Editing a nanobody against a bacterial DUF5615 protein

The target is a bacterial protein containing a DUF5615 domain, and the sequence used here may represent just one domain of it.

Target sequence: MKIRFQADADLRRPIVTGLKRRESAIDFRTAQEAGLAGLDDLMVLGIAADEERLLVSHDVNTMPEHFARFIETRTSAGVILISQQLSYRDAIEGLLRVWITTEAEDWRNILSFLPR

Its binding site joins a helical patch, including Pro64, Glu65, Phe67, Ala68 and Ile71, to a strand running from Ile110 to Phe113 and the loop residues on either side. The binder is a nanobody of 125 residues.

Starting nanobody: QVQLVESGGGSVQAGGSLRLSCAASGSTSTILRMGWFRQAPGKEREGVAALLTFDGATYYANSVKGRFTVSLDNAKNTVYLQMNSLKPEDTALYYCAAAGTLILVEYIFRNFDYWGQGTQVTVSA

Predicted starting complex, target first:
């Protein structure tokens, strides 16, 4: 199955819009569409998991611990972490590569920093 | 992007102790797991100990529980393996490894991305 993405509330918008411009077939749900503003990491993980969406987030400091706890009892469709320091271009290229070269099933219960 | 350099290997008699070190450099802020593996001649490489970098949780192979301790010095990006009560069966080439991924703990020794060159540990009877 092709990956379906979920943007976390802190993910910079040009990453989402830029990726969809590069490949219109990519299903990338915005944080606004999912109502994520103000929610904590465990709730965000739950919403993404219920939709079977791979969560894309800038929350590199707290998400690892919350993810480890989450997958003890619930199945995640995965998480990709992106540093705030990574350029929009590199973030878009990396996400496109992930979408092209991997399947949604490869990310089940996996958290990773964006592969380069 | 991540380089790992092991040290501390050597020869010791059974019952002795050794401490291995692994210094990490490069893109170390993306490391979520660090671990130690070993490979004896003619055998498959096996996981020995692993550590989660964000909370310090540790995991051990059954064959080393109670004898080996893995620890991390975040300030130096250095992971250690304290090996006590060594046995001839512990003789192997020991590798440090790091991963930028989290997975289910049942698979804690899988999908490591970066590997050191190995350091030899020899335990004589």
């Amino acid at each position: 199955m092709k990956i379906r993405f979920q943007a976390d509330a802190d993910l910079r918008r040009p990453i989402v819009t830029g990726l969809k411009r590069r490949e219109s077939a990519i299903d990338f749900r915005t944080a606004q569409e999912a109502g994520l503003a103000g929610l904590d990491d465990l709730m965000v993980l739950g919403i993404a998991a219920d939709e079977e969406r791979l969560l894309v987030s800038h929350d590199v400091n707290t998400m690892p611990e919350h993810f480890a706890r989450f997958i003890e009892t619930r199945t995640s469709a995965g998480v990709i972490l992106i540093s705030q320091q990574l350029s929009y271009r590199d973030a878009i290229e990396g996400l496109l590569r992930v979408w092209i070269t991997t399947e949604a099933e490869d990310w089940r219960n996996i958290l990773s920093f964006l592969p380069r | 992007q991540v380089q790992l350099v092991e040290s501390g290997g050597g020869s010791v008699q059974a019952g002795g102790s050794l401490r291995l070190s692994c210094a990490a450099s490069g893109s170390t802020s993306t490391i979520l797991r660090m671990g130690w593996f070993r490979q004896a001649p003619g055998k498959e490489r096996e996981g020995v100990a692993a550590l989660l970098t964000f909370d310090g949780a540790t995991y051990y192979a059954n064959s080393v529980k109670g004898r080996f301790t893995v620890s991390l010095d975040n300030a130096k990006n250095t992971v250690y393996l304290q090996m006590n009560s060594l046995k001839p069966e512990d003789t192997a080439l020991y590798y440090c490894a790091a991963a930028g991924t989290l997975i289910l703990v049942e698979y804690i020794f899988r999908n490591f991305d970066y590997w050191g060159q190995g350091t030899q540990v020899t335990v004589s009877a």

Both chains are numbered sequentially, without an antibody numbering scheme. At the outset, the nanobody's CDR3 residues 100 to 104 run along the target strand, while CDR1 and CDR2 reach the helical patch. All structures and binding outcomes here are predictions, with no affinity measurements behind them. Every edit is to the nanobody, and each mutant is made from and compared with the incumbent, the best design so far.

G100P changes a CDR3 glycine that shares a main-chain hydrogen bond with target Phe113. Introduced into this binder, it is a predicted improvement for binding and becomes the incumbent. The bond persists and no contact is added, so the gain may come from replacing flexible glycine with a residue that restricts the backbone.

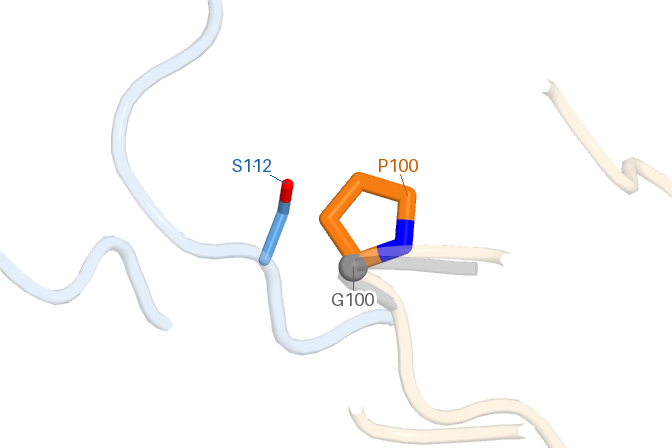
G100P is shown near target Ser112, with the old side chain gray, the new one orange and target residues blue. Only one of the repeated predictions is pictured each time, with dashes for its possible hydrogen bonds; the description keeps to bonds found in a majority of the models.

P100G/L104P restores that glycine and replaces a CDR3 leucine resting on target Ile71 and Asn109. In terms of predicted binding, it is neither a gain nor a loss, and the incumbent stays. Gly100 keeps the bond to target Phe113, while Pro104 touches only Asn109. Since glycine was the poorer choice at 100, Pro104 may be compensating.

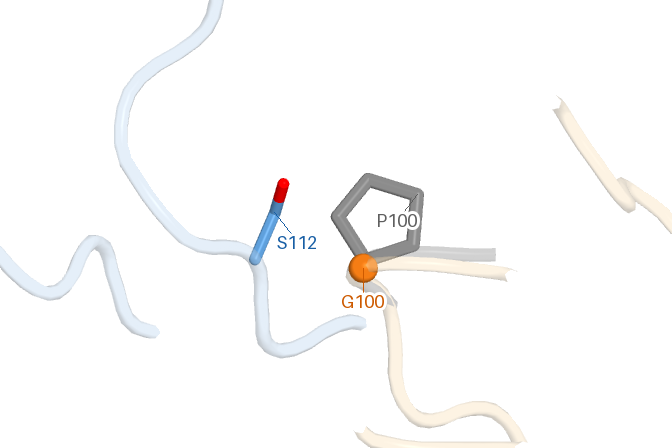
P100G is shown near target Ser112.

D55N/T101S alters a CDR2 aspartate with no lasting target contact and a CDR3 threonine lying against target Ser112. The pair renders the binder more potent in the prediction, and both edits are carried forward. Asn55 hydrogen-bonds to target Glu65, Ser101 still meets Ser112, and the backbone of Pro100 gains a hydrogen bond to Ser112. A neutral amide plausibly suits a neighboring glutamate better than a negative carboxylate does, although the two edits' contributions cannot be separated.

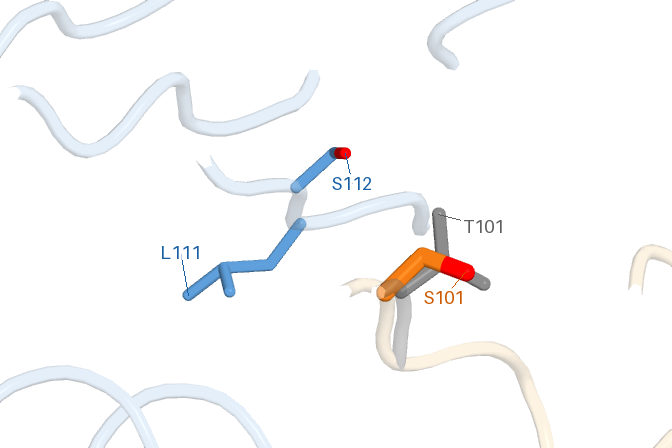
T101S is shown with target Leu111 and Ser112.

L32F/P100H replaces a CDR1 leucine that contacts target Pro64 and Phe113, together with the proline bonded to target Ser112 and Phe113. If it goes ahead, the incumbent is expected to remain by far the better binder. Phe32 additionally reaches target Leu81 and Leu111, but His100 only grazes the strand, and both hydrogen bonds disappear. The larger side chains may push CDR3 out of position.

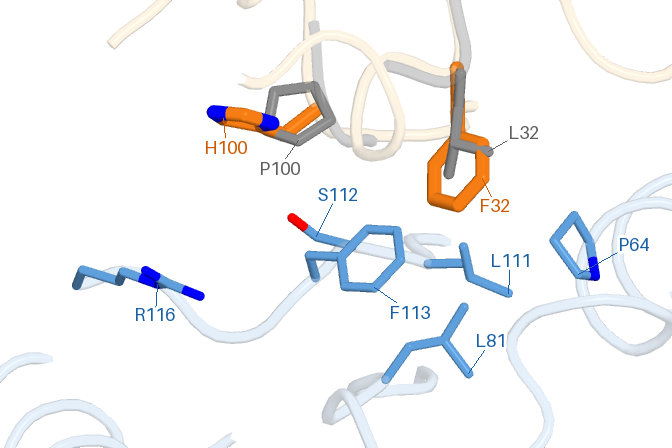
L32F/P100H is shown with target Pro64, Leu81, Leu111, Ser112, Phe113 and Arg116.

F54P removes the CDR2 aromatic ring covering target Pro64, Glu65 and Ala68. With this mutant, binding is expected to fall sharply relative to the incumbent. The complex can no longer be modelled with confidence. Proline probably cannot cover the helix as phenylalanine does, and it may also distort the loop.

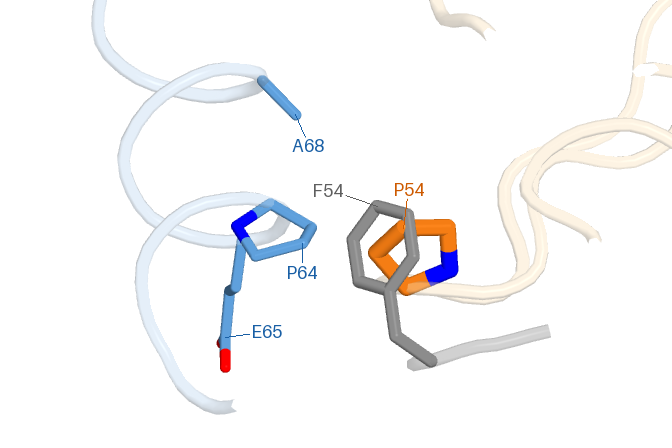
F54P is shown with target Pro64, Glu65 and Ala68.

S101W/D113Y replaces the serine against target Ser112 and the nanobody's own Asp113, which has no persistent target contact. Introduced together, the edits are a major predicted setback for binding. No reliable binding mode emerges. Tryptophan may be too large beside the strand, but an effect of Tyr113 on the shape of CDR3 is also possible.

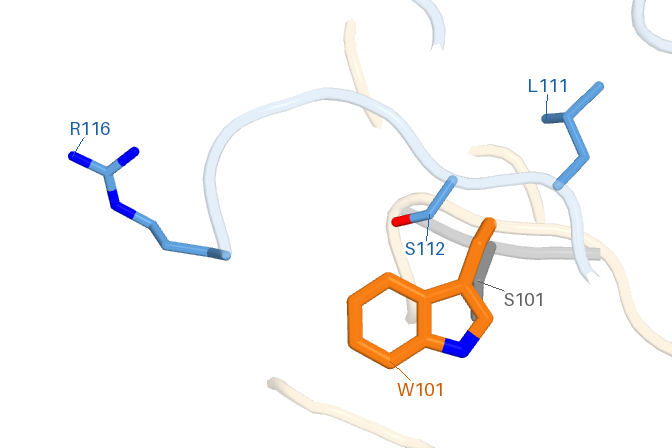
S101W, laid onto the earlier design's pose, is shown with target Leu111, Ser112 and Arg116.

T30P/S101G changes a CDR1 threonine resting on target Phe113 and the serine beside target Ser112. In terms of computed binding, it is a long step backward from the incumbent. Pro30 retains its contact, but Gly101 hardly meets the strand, and Pro100 loses its bond to Ser112. New contacts form from nanobody Ser29 to target Phe113 and Pro115, and from nanobody Tyr114 to the backbone of target Arg116. These apparently cannot make up for a looser hold on the strand.

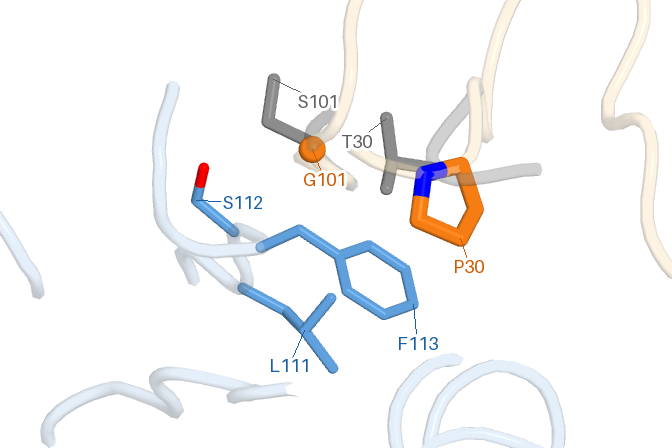
T30P/S101G is shown with target Leu111, Ser112 and Phe113.

P100N exchanges the proline whose backbone bonds to target Ser112 and Phe113. It renders the binder neither more nor less potent in the prediction, and is not adopted. Asn100 preserves both bonds, suggesting that they do not depend on proline's ring.

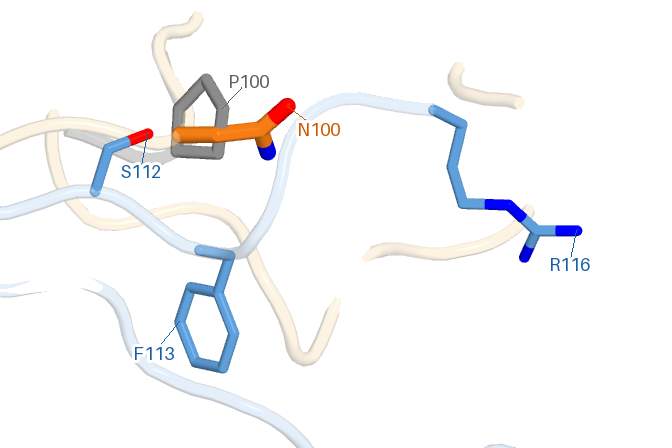
P100N is shown with target Ser112, Phe113 and Arg116.

Y114N replaces a CDR3 tyrosine that only brushes target Arg116. If it goes ahead, the incumbent is predicted to be matched as a binder, so the tyrosine stays. Asn114 makes no stable contact with the target, and the original touch was probably too marginal to matter.

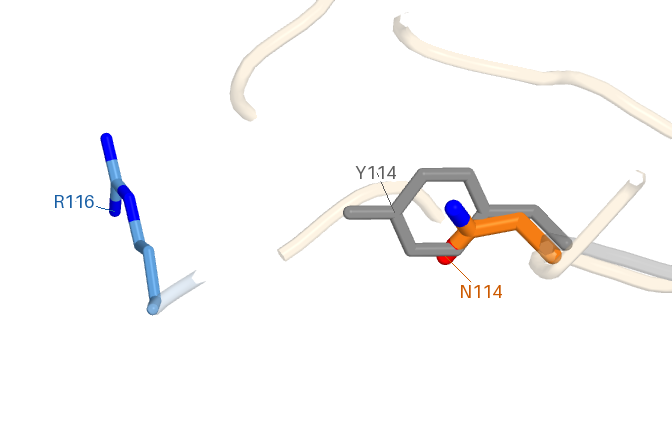
Y114N is shown with target Arg116.

P100I/L104P changes the proline bonded to target Ser112 and Phe113 and the leucine against target Ile71 and Asn109. With this mutant, binding is expected to increase, and it becomes the incumbent. Ile100 keeps both hydrogen bonds and adds packing against target Phe113, while Pro104 contacts Asn109 alone. Isoleucine is hydrophobic and favors extended backbones, which suits a place beside a strand and an aromatic ring. Pro104 may steady the loop, so the credit belongs to the pair.

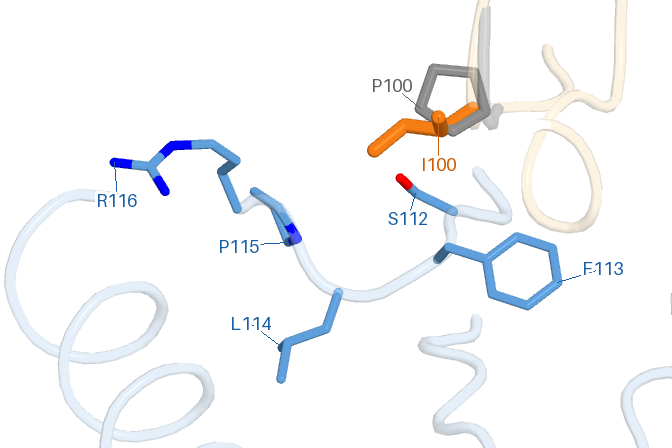
P100I is shown with target Ser112, Phe113, Leu114, Pro115 and Arg116.

T30F/L32F alters two CDR1 residues that contact target Phe113, with Leu32 also touching Pro64. Introduced into the incumbent, the pair is a predicted setback for binding. Phe30 adds target Val60, and Phe32 gains Leu81 and Leu111 while leaving Phe113. Meanwhile, the hydrogen bonds from Asn55 to target Glu65 and from Ile100 to target Ser112 are lost. As in the earlier Phe32 mutant, added bulk seems to buy local packing at the expense of bonds elsewhere.

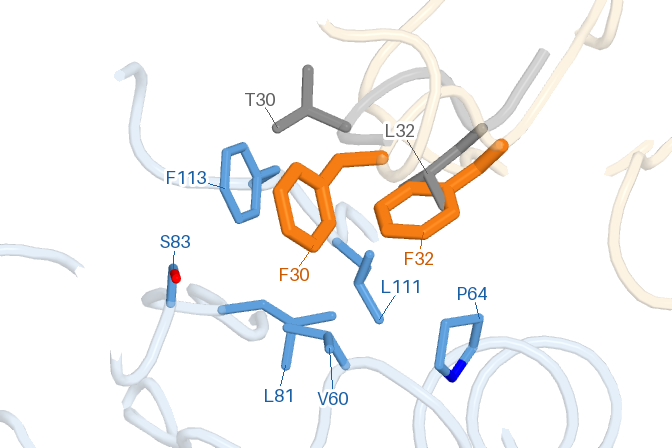
T30F/L32F is shown with target Val60, Pro64, Leu81, Ser83, Leu111 and Phe113.

I103V shortens the CDR3 side chain lying on target Ile110. In terms of predicted binding, it is level with the incumbent, which is retained. Valine keeps the contact, so a smaller branched hydrophobic residue appears sufficient.

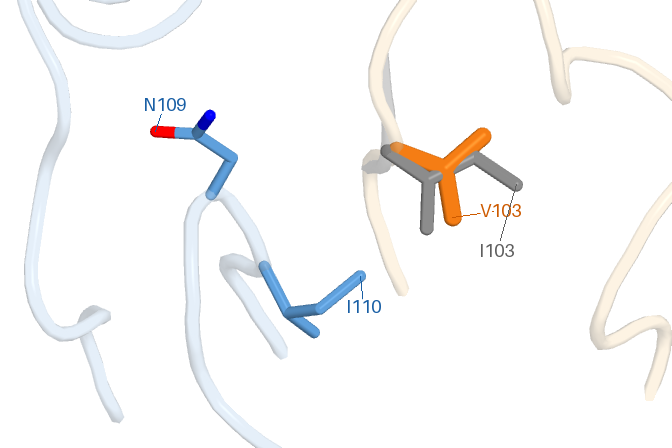
I103V is shown with target Asn109 and Ile110.

L102V trims a CDR3 leucine that nestles among target Pro64, Phe67 and Leu111 and shares a main-chain hydrogen bond with Leu111. It leaves the binder's predicted potency essentially unchanged, and leucine stays. Val102 gives up Pro64 but keeps the other interactions, and nanobody Pro104 now reaches target Ile71. Valine probably still supplies enough nonpolar surface for this patch.

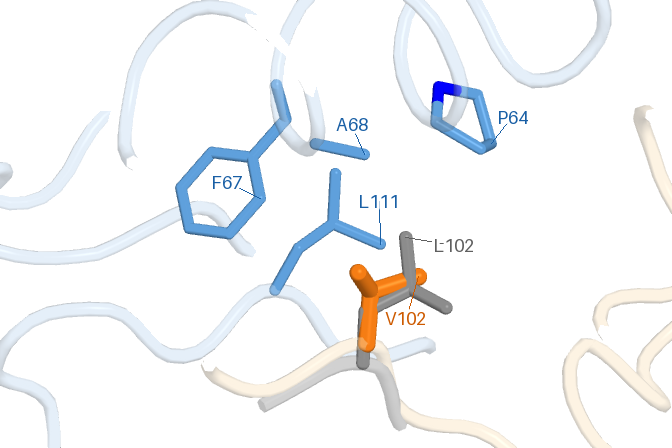
L102V is shown with target Pro64, Phe67, Ala68 and Leu111.

S101Y/L102T replaces the serine against target Ser112 and the leucine among target Pro64, Phe67 and Leu111. If it goes ahead, the incumbent is expected to remain much the stronger binder. Tyr101 touches target Ile110 and Ser112. Thr102 keeps its packing and bond with Leu111 but loses Pro64 and Phe67. Threonine is close to valine in size, so its hydroxyl may be unwelcome in this hydrophobic patch, although the bulky tyrosine could also be responsible.

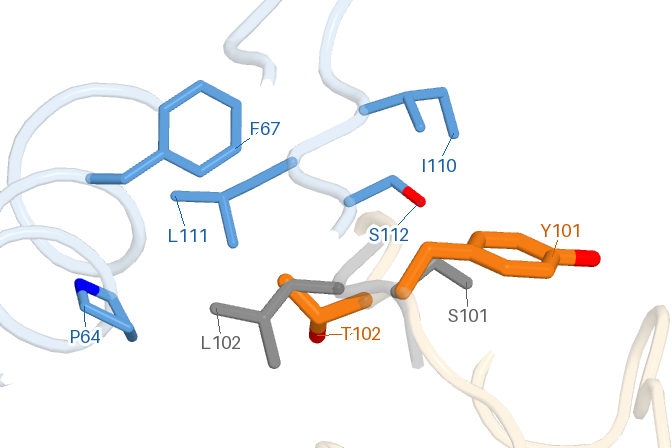
S101Y/L102T is shown with target Pro64, Phe67, Ile110, Leu111 and Ser112.

I100Y/P104L changes the isoleucine engaging target Ser112 and Phe113 and the proline on target Asn109. With this mutant, binding is expected to decrease relative to the incumbent. Tyr100 keeps its interactions with Phe113 and reaches target Pro115, but loses the bond to Ser112. Leu104 regains target Ile71. The missing bond or the loss of proline's rigidity may outweigh the extra packing.

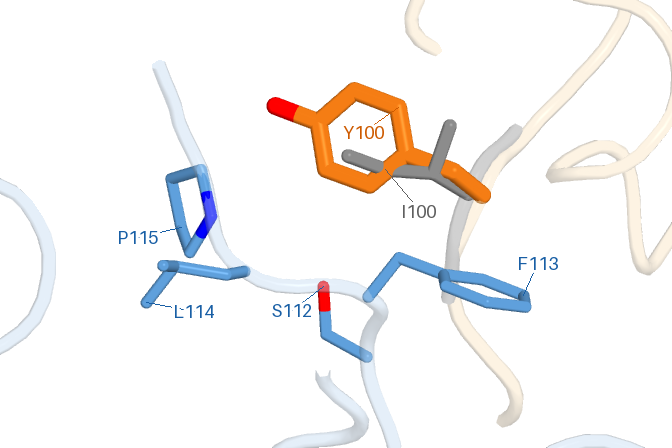
I100Y is shown with target Ser112, Phe113, Leu114 and Pro115.

S29G/L102N alters a CDR1 serine that skims target Phe113 and the leucine held by target Pro64, Phe67 and Leu111. Introduced together, the edits are a severe predicted setback for binding. The nanobody cannot be confidently placed on the target. A polar amide in the hydrophobic patch is the likelier cause, consistent with the Thr102 mutant, though Gly29 may contribute.

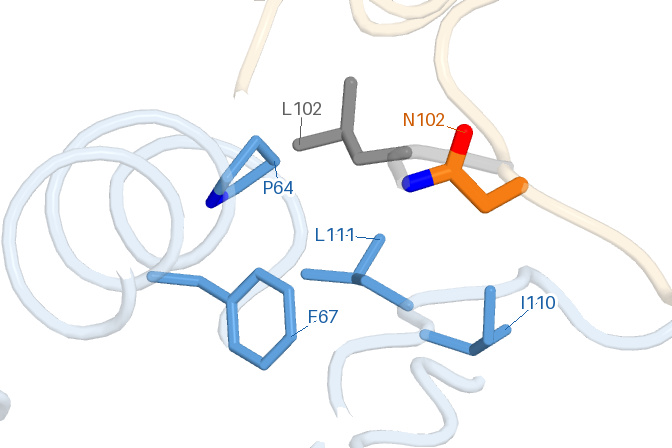
L102N is shown with target Pro64, Phe67, Ile110 and Leu111.

S29T adds a methyl group to the serine that skims target Phe113. In terms of computed binding, it is neither a gain nor a loss, and the incumbent stands. Thr29 makes the same faint contact, suggesting that this position is peripheral.

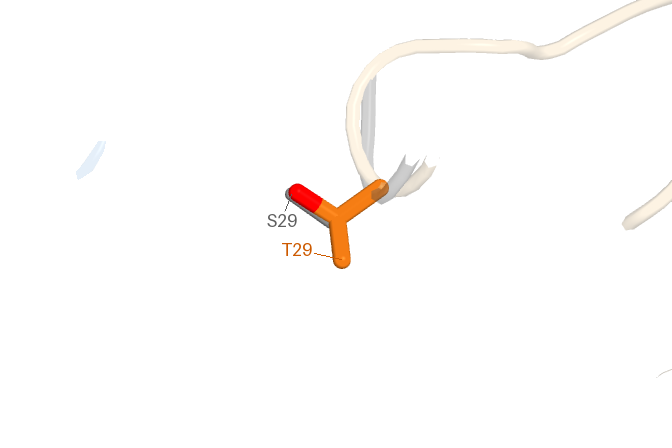
S29T is shown, with no target residue close enough to be drawn.

The best design overall carries D55N/G100I/T101S/L104P relative to the start. It is predicted to bind far better than the starting nanobody, and its interface is modelled with confidence.

Final nanobody: QVQLVESGGGSVQAGGSLRLSCAASGSTSTILRMGWFRQAPGKEREGVAALLTFNGATYYANSVKGRFTVSLDNAKNTVYLQMNSLKPEDTALYYCAAAISLIPVEYIFRNFDYWGQGTQVTVSA

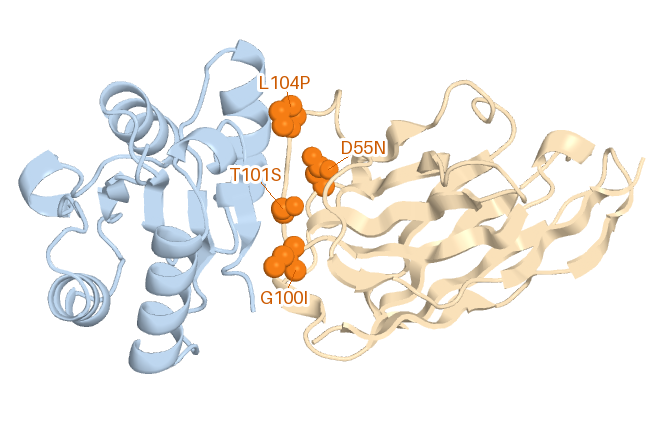
The final complex is shown with the target pale blue, the binder pale orange and the side chains that differ from the start as orange spheres.

The predictions favor a binder whose CDR3 pairs with the target strand, with backbone hydrogen bonds from position 100 to target Ser112 and Phe113 and from position 102 to target Leu111. Isoleucine at 100, accompanied by proline at 104, fares best. Position 101 suits a small hydroxyl-bearing residue, while 102 needs a nonpolar one, leucine or valine, against target Phe67 and Leu111. Isoleucine or valine at 103 covers target Ile110. Outside CDR3, the predictions favor Phe54 on the helix, Asn55 beside target Glu65, and the modestly sized Thr30 and Leu32 at target Phe113.

Proline at 54 is best avoided. So, on the less certain evidence of paired edits, are polar residues at 102, glycine or large aromatics at 101, and bulky aromatic rings at 32 or 100. In these models, extra contacts do not pay when they come with the loss of hydrogen bonds to the target strand.